Interviewer: The starting design is a 79-residue minibinder against a STAS-like domain-containing protein from Weissella.

Target: MKEQVIKLFEILGKEKGLDQHDGEIIHEIIATNIKNQTKSIVDFSGLSVIPSFFINHAIGQLYSEYSSNTLNDYVSFDVDTLTPTQIKQIKIAMSIARTQLSSEELDADER

Starting design: NPHRLNEASQKVLYGLVDFFVAFDEAAKKAGISPEKTYKLMKKILEKKLEAARKAGISDKDIAEIRKIMLGVAKELVSN

Modelled complex:
């Protein structure tokens, strides 16, 4: 499987103050990689602050377009670039995004 | 159907996630028990939700944020 390391600091040029627009840039890269059957490995080196709002826009929003199985296959986090607290934070943000954006089968009204 | 938060409400929600993660870490370093940390988190949550309501976040979004953040608080204090 083809892989690409997504070095957030190199792409965005910022160590902090990451916002919605920054998240949308990363989202487009990862979504393009999924379409090209390329795994994205997200590298957080160089970032001093990683807002959960940024994580939601960069990665969490993918749940509106892709299944959990697809995202598990094509998106991973380089945990060696994160502190234990940041790992906990990101897991929470992704769990919220999945619940908020994955809209259907478990709550589908029977018809 | 699940209630999806609008953009302003998502910003409040994810800001609260970041705050609670930092608060829990500081509480653990200070030796504060999980039970006391959770109690403090609930108090902080209500203050921040009132500020969000005054800033225009709807009561429906407030209720959803409260539900999510109580779950987050329990997860954090339990490790």
């Amino acid at each position: 499987m083809k892989e690409q390391v997504i070095k957030l600091f190199e792409i965005l040029g910022k160590e902090k103050g990451l916002d919605q627009h920054d998240g949308e840039i990363i989202h487009e890269i990862i979504a393009t990689n999924i379409k090209n059957q390329t795994k994205s490995i997200v590298d957080f080196s160089g970032l001093s602050v990683i807002p959960s709002f940024f994580i939601n826009h960069a990665i969490g929003q993918l749940y509106s377009e892709y299944s959990s199985n697809t995202l598990n296959d094509y998106v991973s986090f380089d945990v060696d670039t994160l502190t234990p607290t940041q790992i906990k934070q990101i897991k929470i943000a992704m769990s919220i995004a999945r619940t908020q954006l994955s809209s259907e089968e478990l709550d589908a009204d029977e018809r | 159907n699940p209630h999806r938060l609008n953009e302003a409400s998502q910003k409040v929600l994810y800001g609260l996630v970041d705050f609670f993660v930092a608060f829990d870490e500081a509480a653990k370093k200070a030796g504060i028990s999980p039970e006391k940390t959770y109690k403090l988190m609930k108090k902080i949550l209500e203050k921040k939700l009132e500020a969000a309501r005054k800033a225009g976040i709807s009561d429906k979004d407030i209720a959803e944020i409260r539900k999510i953040m109580l779950g987050v608080a329990k997860e954090l204090v339990s490790n």

How does it sit?

Designer: Its first helix lies across the target's Ser52, Phe53 and Asn56 and a helical face running from Thr85 to Ile96. Its third helix also meets that face, and its N-terminal loop reaches the target's Gln100 and Leu101. These structures and all the outcomes are computed predictions, with no binding measured.

Interviewer: The opening round changes the binder by p.Arg4Asn/p.Lys11Asn/p.Asp18Gln. What do those residues touch?

Designer: Arg4 hydrogen-bonds to the target's backbone at Gln100 and Leu101, Lys11 rests on target Phe53, and Asp18 hydrogen-bonds to target Ser52 and Gln89. The set is predicted to impair binding severely. No reliable pose emerges, so the damage cannot be traced to one substitution.

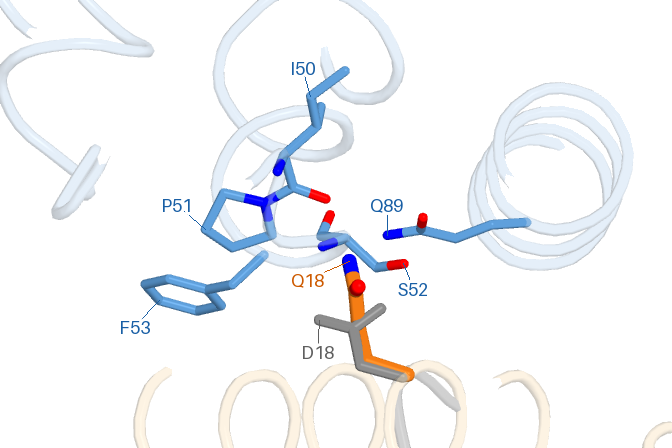
Binder p.Asp18Gln laid onto the earlier pose near target Ser52 and Gln89, with the old side chain gray, the new one orange and target residues blue. Each close-up shows one of several predicted models, with close polar atoms joined by dashes; some don't hold up in repeat predictions, and the text doesn't count them.

Interviewer: What about p.Gln10Arg/p.Tyr14Glu/p.Glu25Tyr?

Designer: Gln10 and Tyr14 hydrogen-bond to target Asn56, and Glu25 to target Thr85. Tyr14 also packs against the target's Ser52, Phe53, Ala93 and Ile96. Together they are predicted to impair binding greatly. Glu14 keeps only target Phe53 and Asn56, while Arg10 and Tyr25 merely graze the surface. Replacing a broad ring with a charge on this partly nonpolar patch probably contributes.

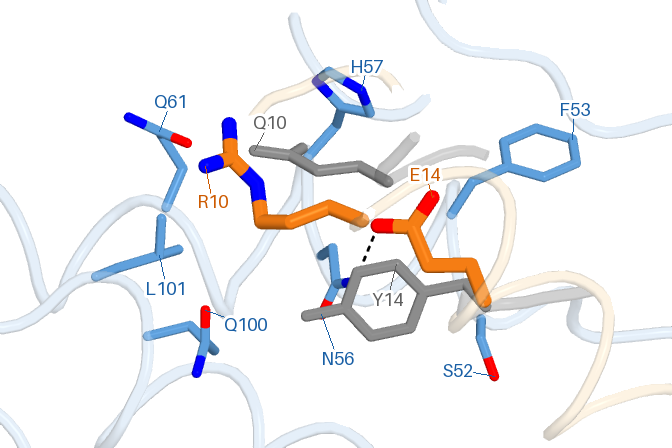
Binder p.Tyr14Glu/p.Gln10Arg with target Phe53, Asn56 and Gln100.

Interviewer: And p.Glu64Asp/p.Val72Ile/p.Leu76Tyr, on the third helix?

Designer: Glu64 hydrogen-bonds to target Gln100, while Val72 and Leu76 lie against target Ile92. These are predicted to impair binding sharply. Ile72 adds target Ile96 and Tyr76 adds target Lys88, but Asp64 and the binder's Leu5 lose their bonds to Gln100. The added bulk may shift the binder.

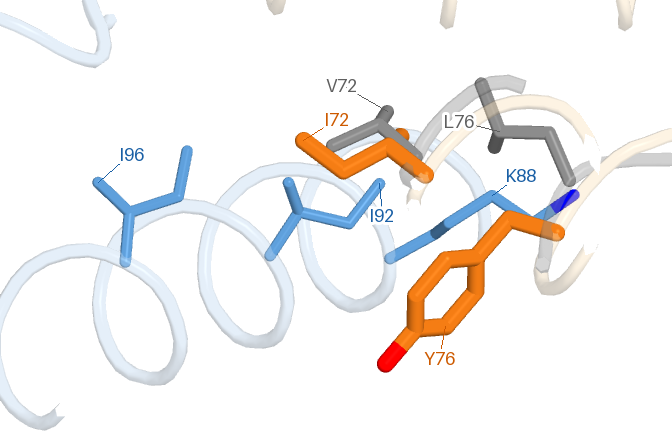
Binder p.Leu76Tyr/p.Val72Ile near target Lys88, Ile92 and Ile96, with the old binder laid onto the new pose.

Interviewer: What does p.Arg4Ser do alone?

Designer: Arg4 packs against target Leu101 besides bonding to the backbone there. Serine is predicted to impair binding. It makes no lasting contact, and the binder's His3 and Leu5 lose their backbone bonds to target Gln100. Arginine's long reach seems to hold the whole loop in place.

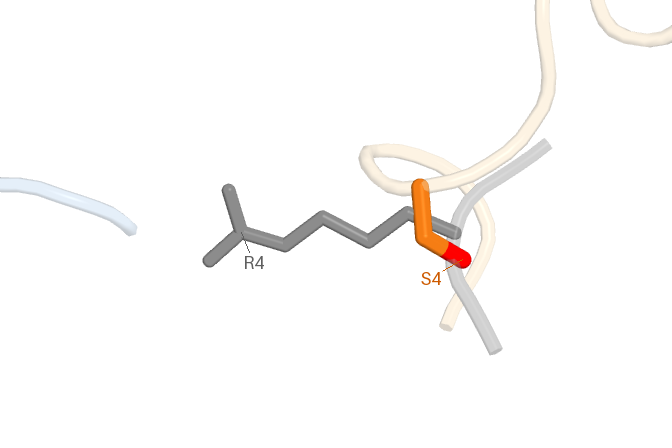
Binder p.Arg4Ser, with the old binder laid onto the new pose and no target residue close enough to draw.

Interviewer: And p.Asn1Ser?

Designer: Asn1 has no steady partner on the target. The swap is predicted to leave binding essentially unchanged. Ser1 finds no partner either, which likely explains it, and the starting design stays.

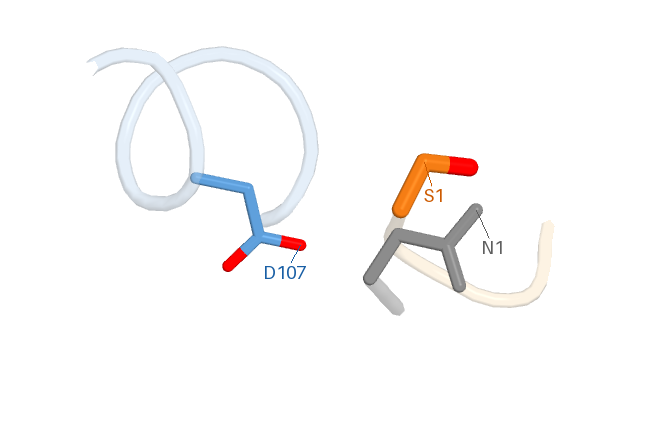
Binder p.Asn1Ser with target Asp107.

Interviewer: What happens with p.Gln10Leu?

Designer: Gln10, on the first helix, hydrogen-bonds to target Asn56. Leucine is predicted to improve binding, making this the best design so far. Leu10 leans on target Gln100, although the binder's Glu64 loses its bond there. The binder's Leu13 now meets target Ile96, and Arg4 and Tyr14 gain bonds to the target's backbone. Snugger packing may outweigh the lost hydrogen bonds.

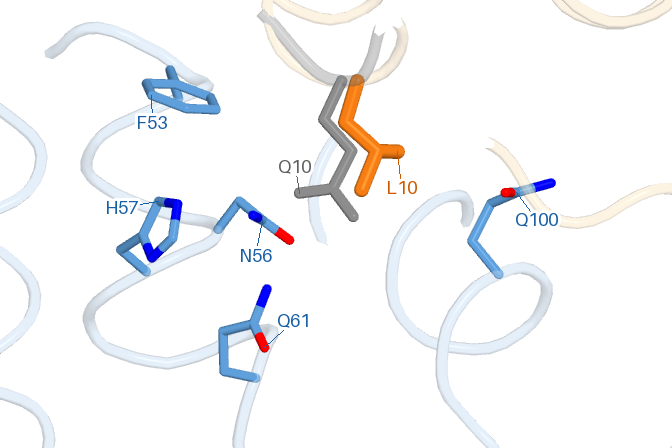
Binder p.Gln10Leu with target Phe53, Asn56 and Gln100.

Interviewer: From there, p.Leu10Tyr?

Designer: Leu10 rests against target Gln100. The model predicts that tyrosine impairs binding. Tyr10 both packs against Gln100 and hydrogen-bonds to it, but the binder's His3 and Leu5 lose their bonds to that residue. The ring may displace the loop, so Leu10 stays.

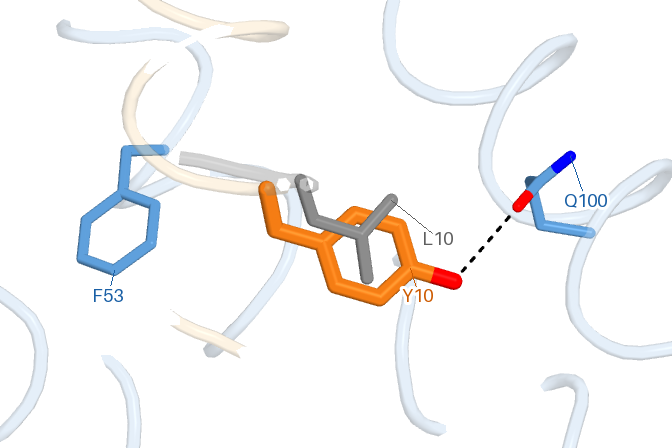
Binder p.Leu10Tyr with target Phe53 and Gln100.

Interviewer: How about p.Leu10Thr/p.Tyr14Phe/p.Lys36Glu?

Designer: Leu10 touches target Gln100, and Tyr14 hydrogen-bonds to target Asn56 and the backbone of Ala93 and Ala97. Lys36, on the second helix, has no steady target contact. This trio is predicted to improve binding and becomes the best design so far. Thr10 packs against target Phe53, Phe14 keeps the ring's packing without the hydrogen bonds, and Glu36 stays clear. The hydroxyl at 14 looks dispensable, though no single substitution can take the credit.

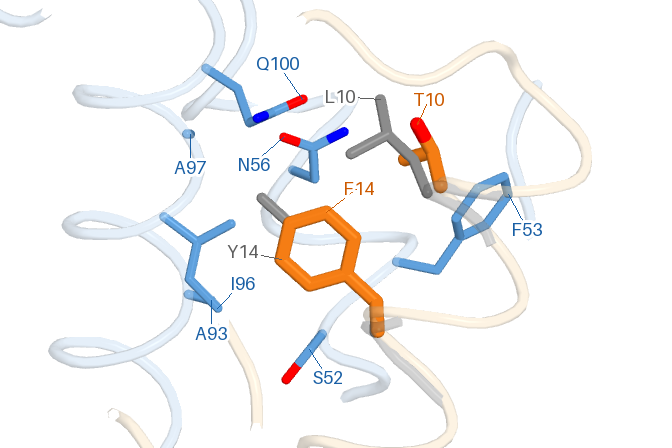
Binder p.Tyr14Phe/p.Leu10Thr with target Phe53, Asn56, Ala93 and Ile96.

Interviewer: With those carried forward, what of p.Glu7Tyr/p.Lys67Asn/p.Val72Leu?

Designer: Glu7 hydrogen-bonds to target His57, Val72 touches target Ile92, and Lys67 has no steady partner. The combination is predicted to impair binding badly. Its placement is too uncertain to read contacts from, so the cause remains open.

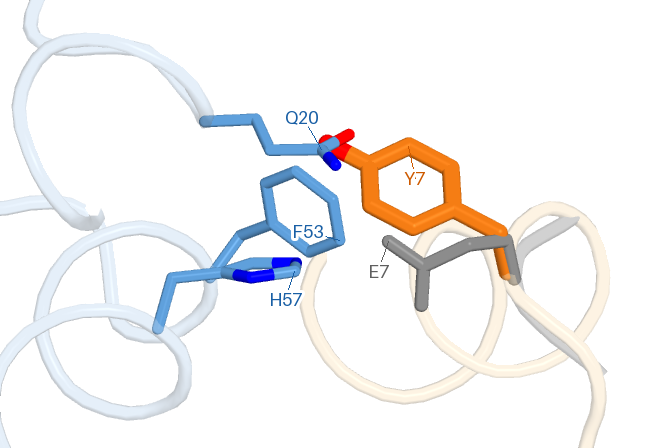
Binder p.Glu7Tyr laid onto the earlier pose near target Gln20, Phe53 and His57.

Interviewer: What does p.Asp18Glu do?

Designer: Asp18 hydrogen-bonds to the side chain and backbone of target Ser52, and to target Gln89. Glutamate is predicted to impair binding greatly. Glu18 keeps the backbone bond and touches target Pro51, but loses the other bonds. The charge is the same, so the extra methylene probably carries the carboxylate past its best position.

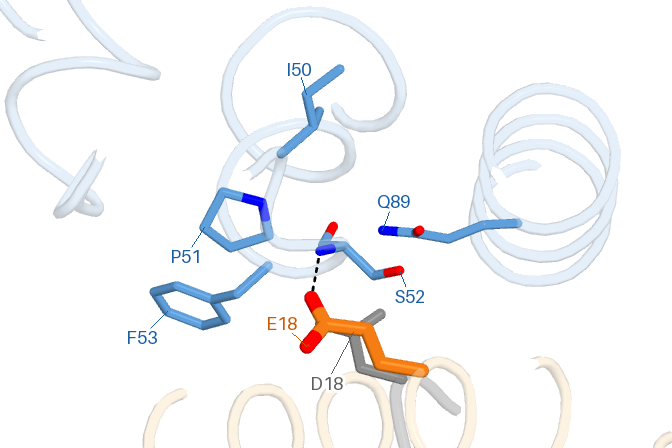
Binder p.Asp18Glu with target Pro51, Ser52 and Gln89.

Interviewer: And p.Glu7Asp/p.Glu64Gly/p.Leu76Phe?

Designer: Glu7 bonds to target His57, Glu64 just brushes target Gln100, and Leu76 lies against target Lys88 and Ile92. The prediction is impaired binding. Phe76 keeps the same partners, but Asp7 and Gly64 have none, and the binder's Leu5 loses its bond to Gln100. Aspartate may be too short to reach His57.

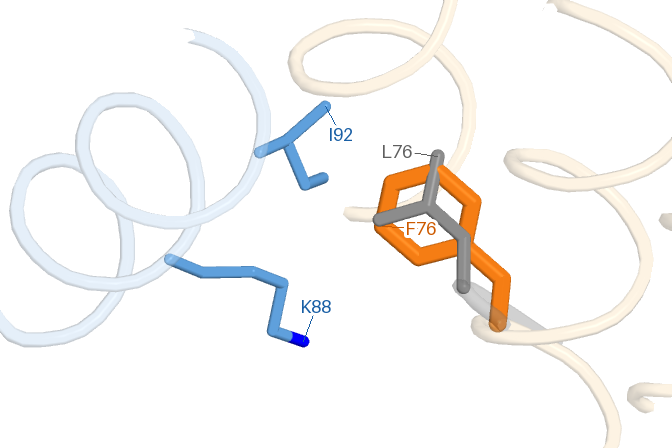
Binder p.Leu76Phe with target Lys88 and Ile92.

Interviewer: What about p.Val17Tyr?

Designer: Val17 sits against target Ile92. Tyrosine there is predicted to impair binding severely. The model cannot place the binder with confidence, and a plausible inference is that the ring overfills a space suited to valine.

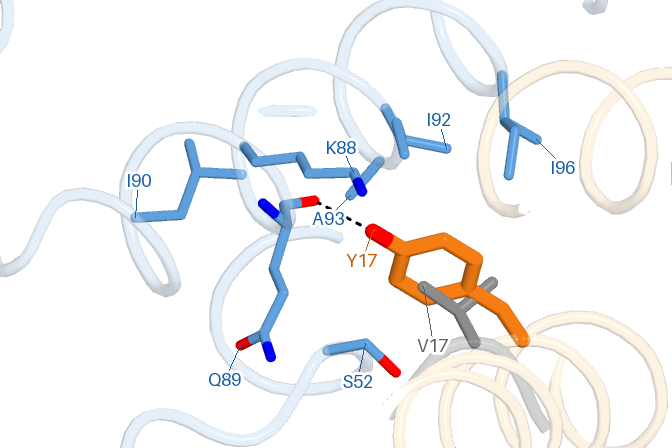
Binder p.Val17Tyr with target Gln89, Ile92, Ala93 and Ile96.

Interviewer: How does p.Arg4Asn/p.Glu7Gln/p.Leu76Ile fare?

Designer: Arg4 now packs against target Leu101, Glu7 bonds to target His57, and Leu76 meets target Lys88 and Ile92. Binding is predicted to be heavily impaired. Gln7 switches to target Gln20, Ile76 keeps its partners, and the binder's Asp24 gains a salt bridge with Lys88. But Asn4 loses contact and the loop's bonds to target Gln100 vanish, as with serine, so the loosened loop probably contributes.

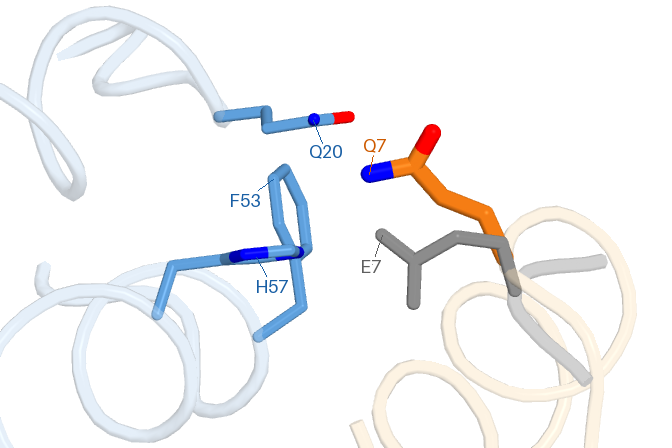
Binder p.Glu7Gln with target Gln20, Phe53 and His57.

Interviewer: And p.Leu5Ile/p.Lys11Arg/p.Phe14Ile?

Designer: Leu5 holds target Gln100, Lys11 rests on target Phe53, and Phe14 spans the patch from target Ser52 to Ile96. These are predicted to impair binding drastically, leaving no trustworthy pose. Isoleucine may not cover what the ring covers, but its effect is not isolated.

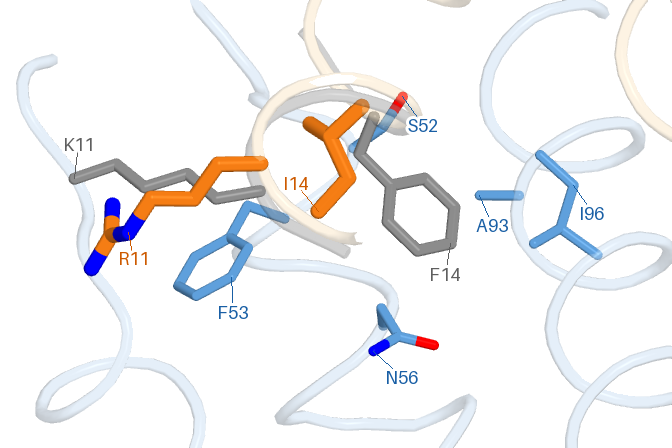
Binder p.Phe14Ile/p.Lys11Arg with target Ser52, Phe53, Asn56 and Ile96.

Interviewer: What comes of p.Lys11Phe/p.Glu25Tyr/p.Leu76Trp?

Designer: Lys11 touches target Phe53, Glu25 hydrogen-bonds to target Thr85, and Leu76 contacts target Lys88 and Ile92. The three rings are predicted to impair binding greatly. Phe11 and Trp76 keep those partners, and the binder's Asp24 pairs with Lys88, while Tyr25 only skims Thr85. That lost hydrogen bond may matter, but the contacts hardly explain so large a drop.

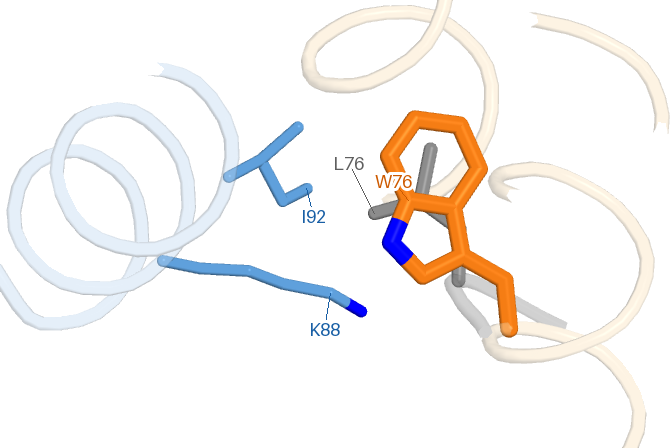
Binder p.Leu76Trp with target Lys88 and Ile92.

Interviewer: What about p.Pro2Gln/p.Leu5Pro/p.Glu64Ala?

Designer: Pro2 has no steady partner, Leu5 bonds through its backbone to target Gln100, and Glu64 grazes that residue. This set is predicted to impair binding sharply. None of the new residues holds the target, and the binder's His3, Arg4 and Glu7 lose their contacts too. Proline lacks a backbone NH and restricts the chain, which could unseat the loop.

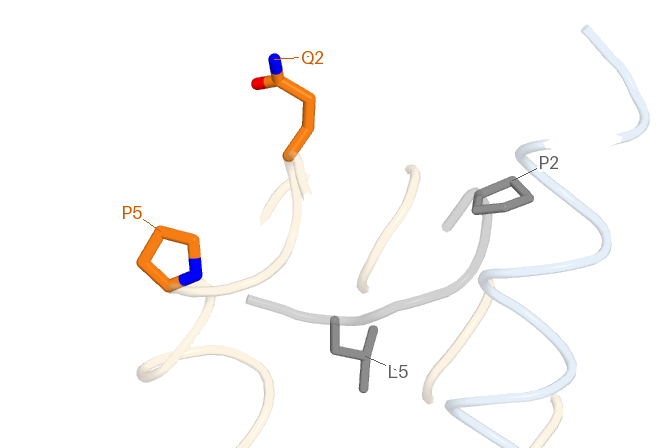
Binder p.Pro2Gln/p.Leu5Pro, with the old binder laid onto the new pose and no target residue close enough to draw.

Interviewer: And p.Lys11Phe by itself?

Designer: Lys11 lies along target Phe53. Phenylalanine alone is predicted to impair binding severely. No dependable pose appears, although the earlier combination containing it has one. The reason is unclear, but an aromatic neighbor on the target does not guarantee that a ring will suit.

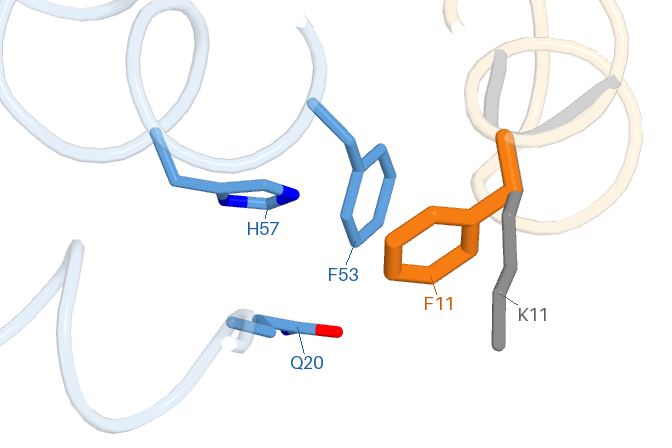
Binder p.Lys11Phe laid onto the earlier pose near target Gln20, Phe53 and His57.

Interviewer: What does p.Phe14Tyr/p.Val17Leu/p.Asp18Tyr do?

Designer: Phe14 covers the patch around target Phe53 and Ile96, Val17 touches target Ile92, and Asp18 bonds to target Ser52 and Gln89. Together they are predicted to impair binding greatly. Tyr14 regains its bond to target Asn56 and Leu17 adds target Ala93 and Ile96, but Tyr18 loses Ser52. Since even glutamate is costly at 18, losing the aspartate is a likely contributor.

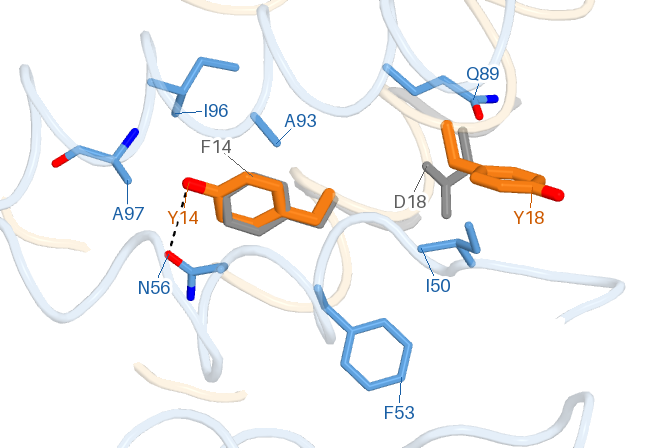
Binder p.Phe14Tyr/p.Asp18Tyr with target Phe53, Asn56, Gln89 and Ile96.

Interviewer: Which design is best overall?

Designer: The one carrying p.Gln10Thr/p.Tyr14Phe/p.Lys36Glu, which is predicted to improve binding over the start and has a confidently modelled interface.

Final design: NPHRLNEASTKVLFGLVDFFVAFDEAAKKAGISPEETYKLMKKILEKKLEAARKAGISDKDIAEIRKIMLGVAKELVSN

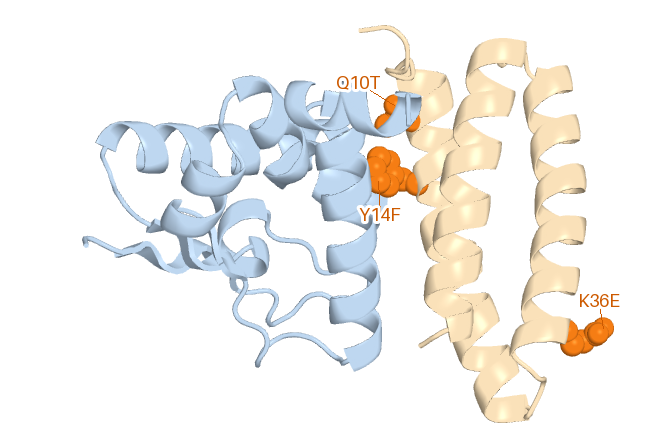
The final complex, with the target pale blue, the binder pale orange and side chains that differ from the start as orange spheres.

Interviewer: What does this target want from a binder?

Designer: The predictions favor an aromatic ring at binder position 14, between the target's Phe53 and Ile96, and a short carboxylate, Asp18, bonded to target Ser52 and Gln89. They favor compact Val17 against target Ile92, flexible Lys11 along target Phe53, and a modest side chain at 10, threonine or leucine. Long Arg4 appears to keep the binder's His3 and Leu5 on target Gln100.

With less certainty, because these change only in combinations, they favor Glu7 for target His57, Glu25 for target Thr85, and aliphatic Val72 and Leu76 against target Ile92. They argue against rings at binder positions 10, 11 and 17, a longer side chain at 18 and a short one at 4. New contacts here often come with poorer predicted binding, especially when the loop's hold on the target or Asp18's bonds are lost.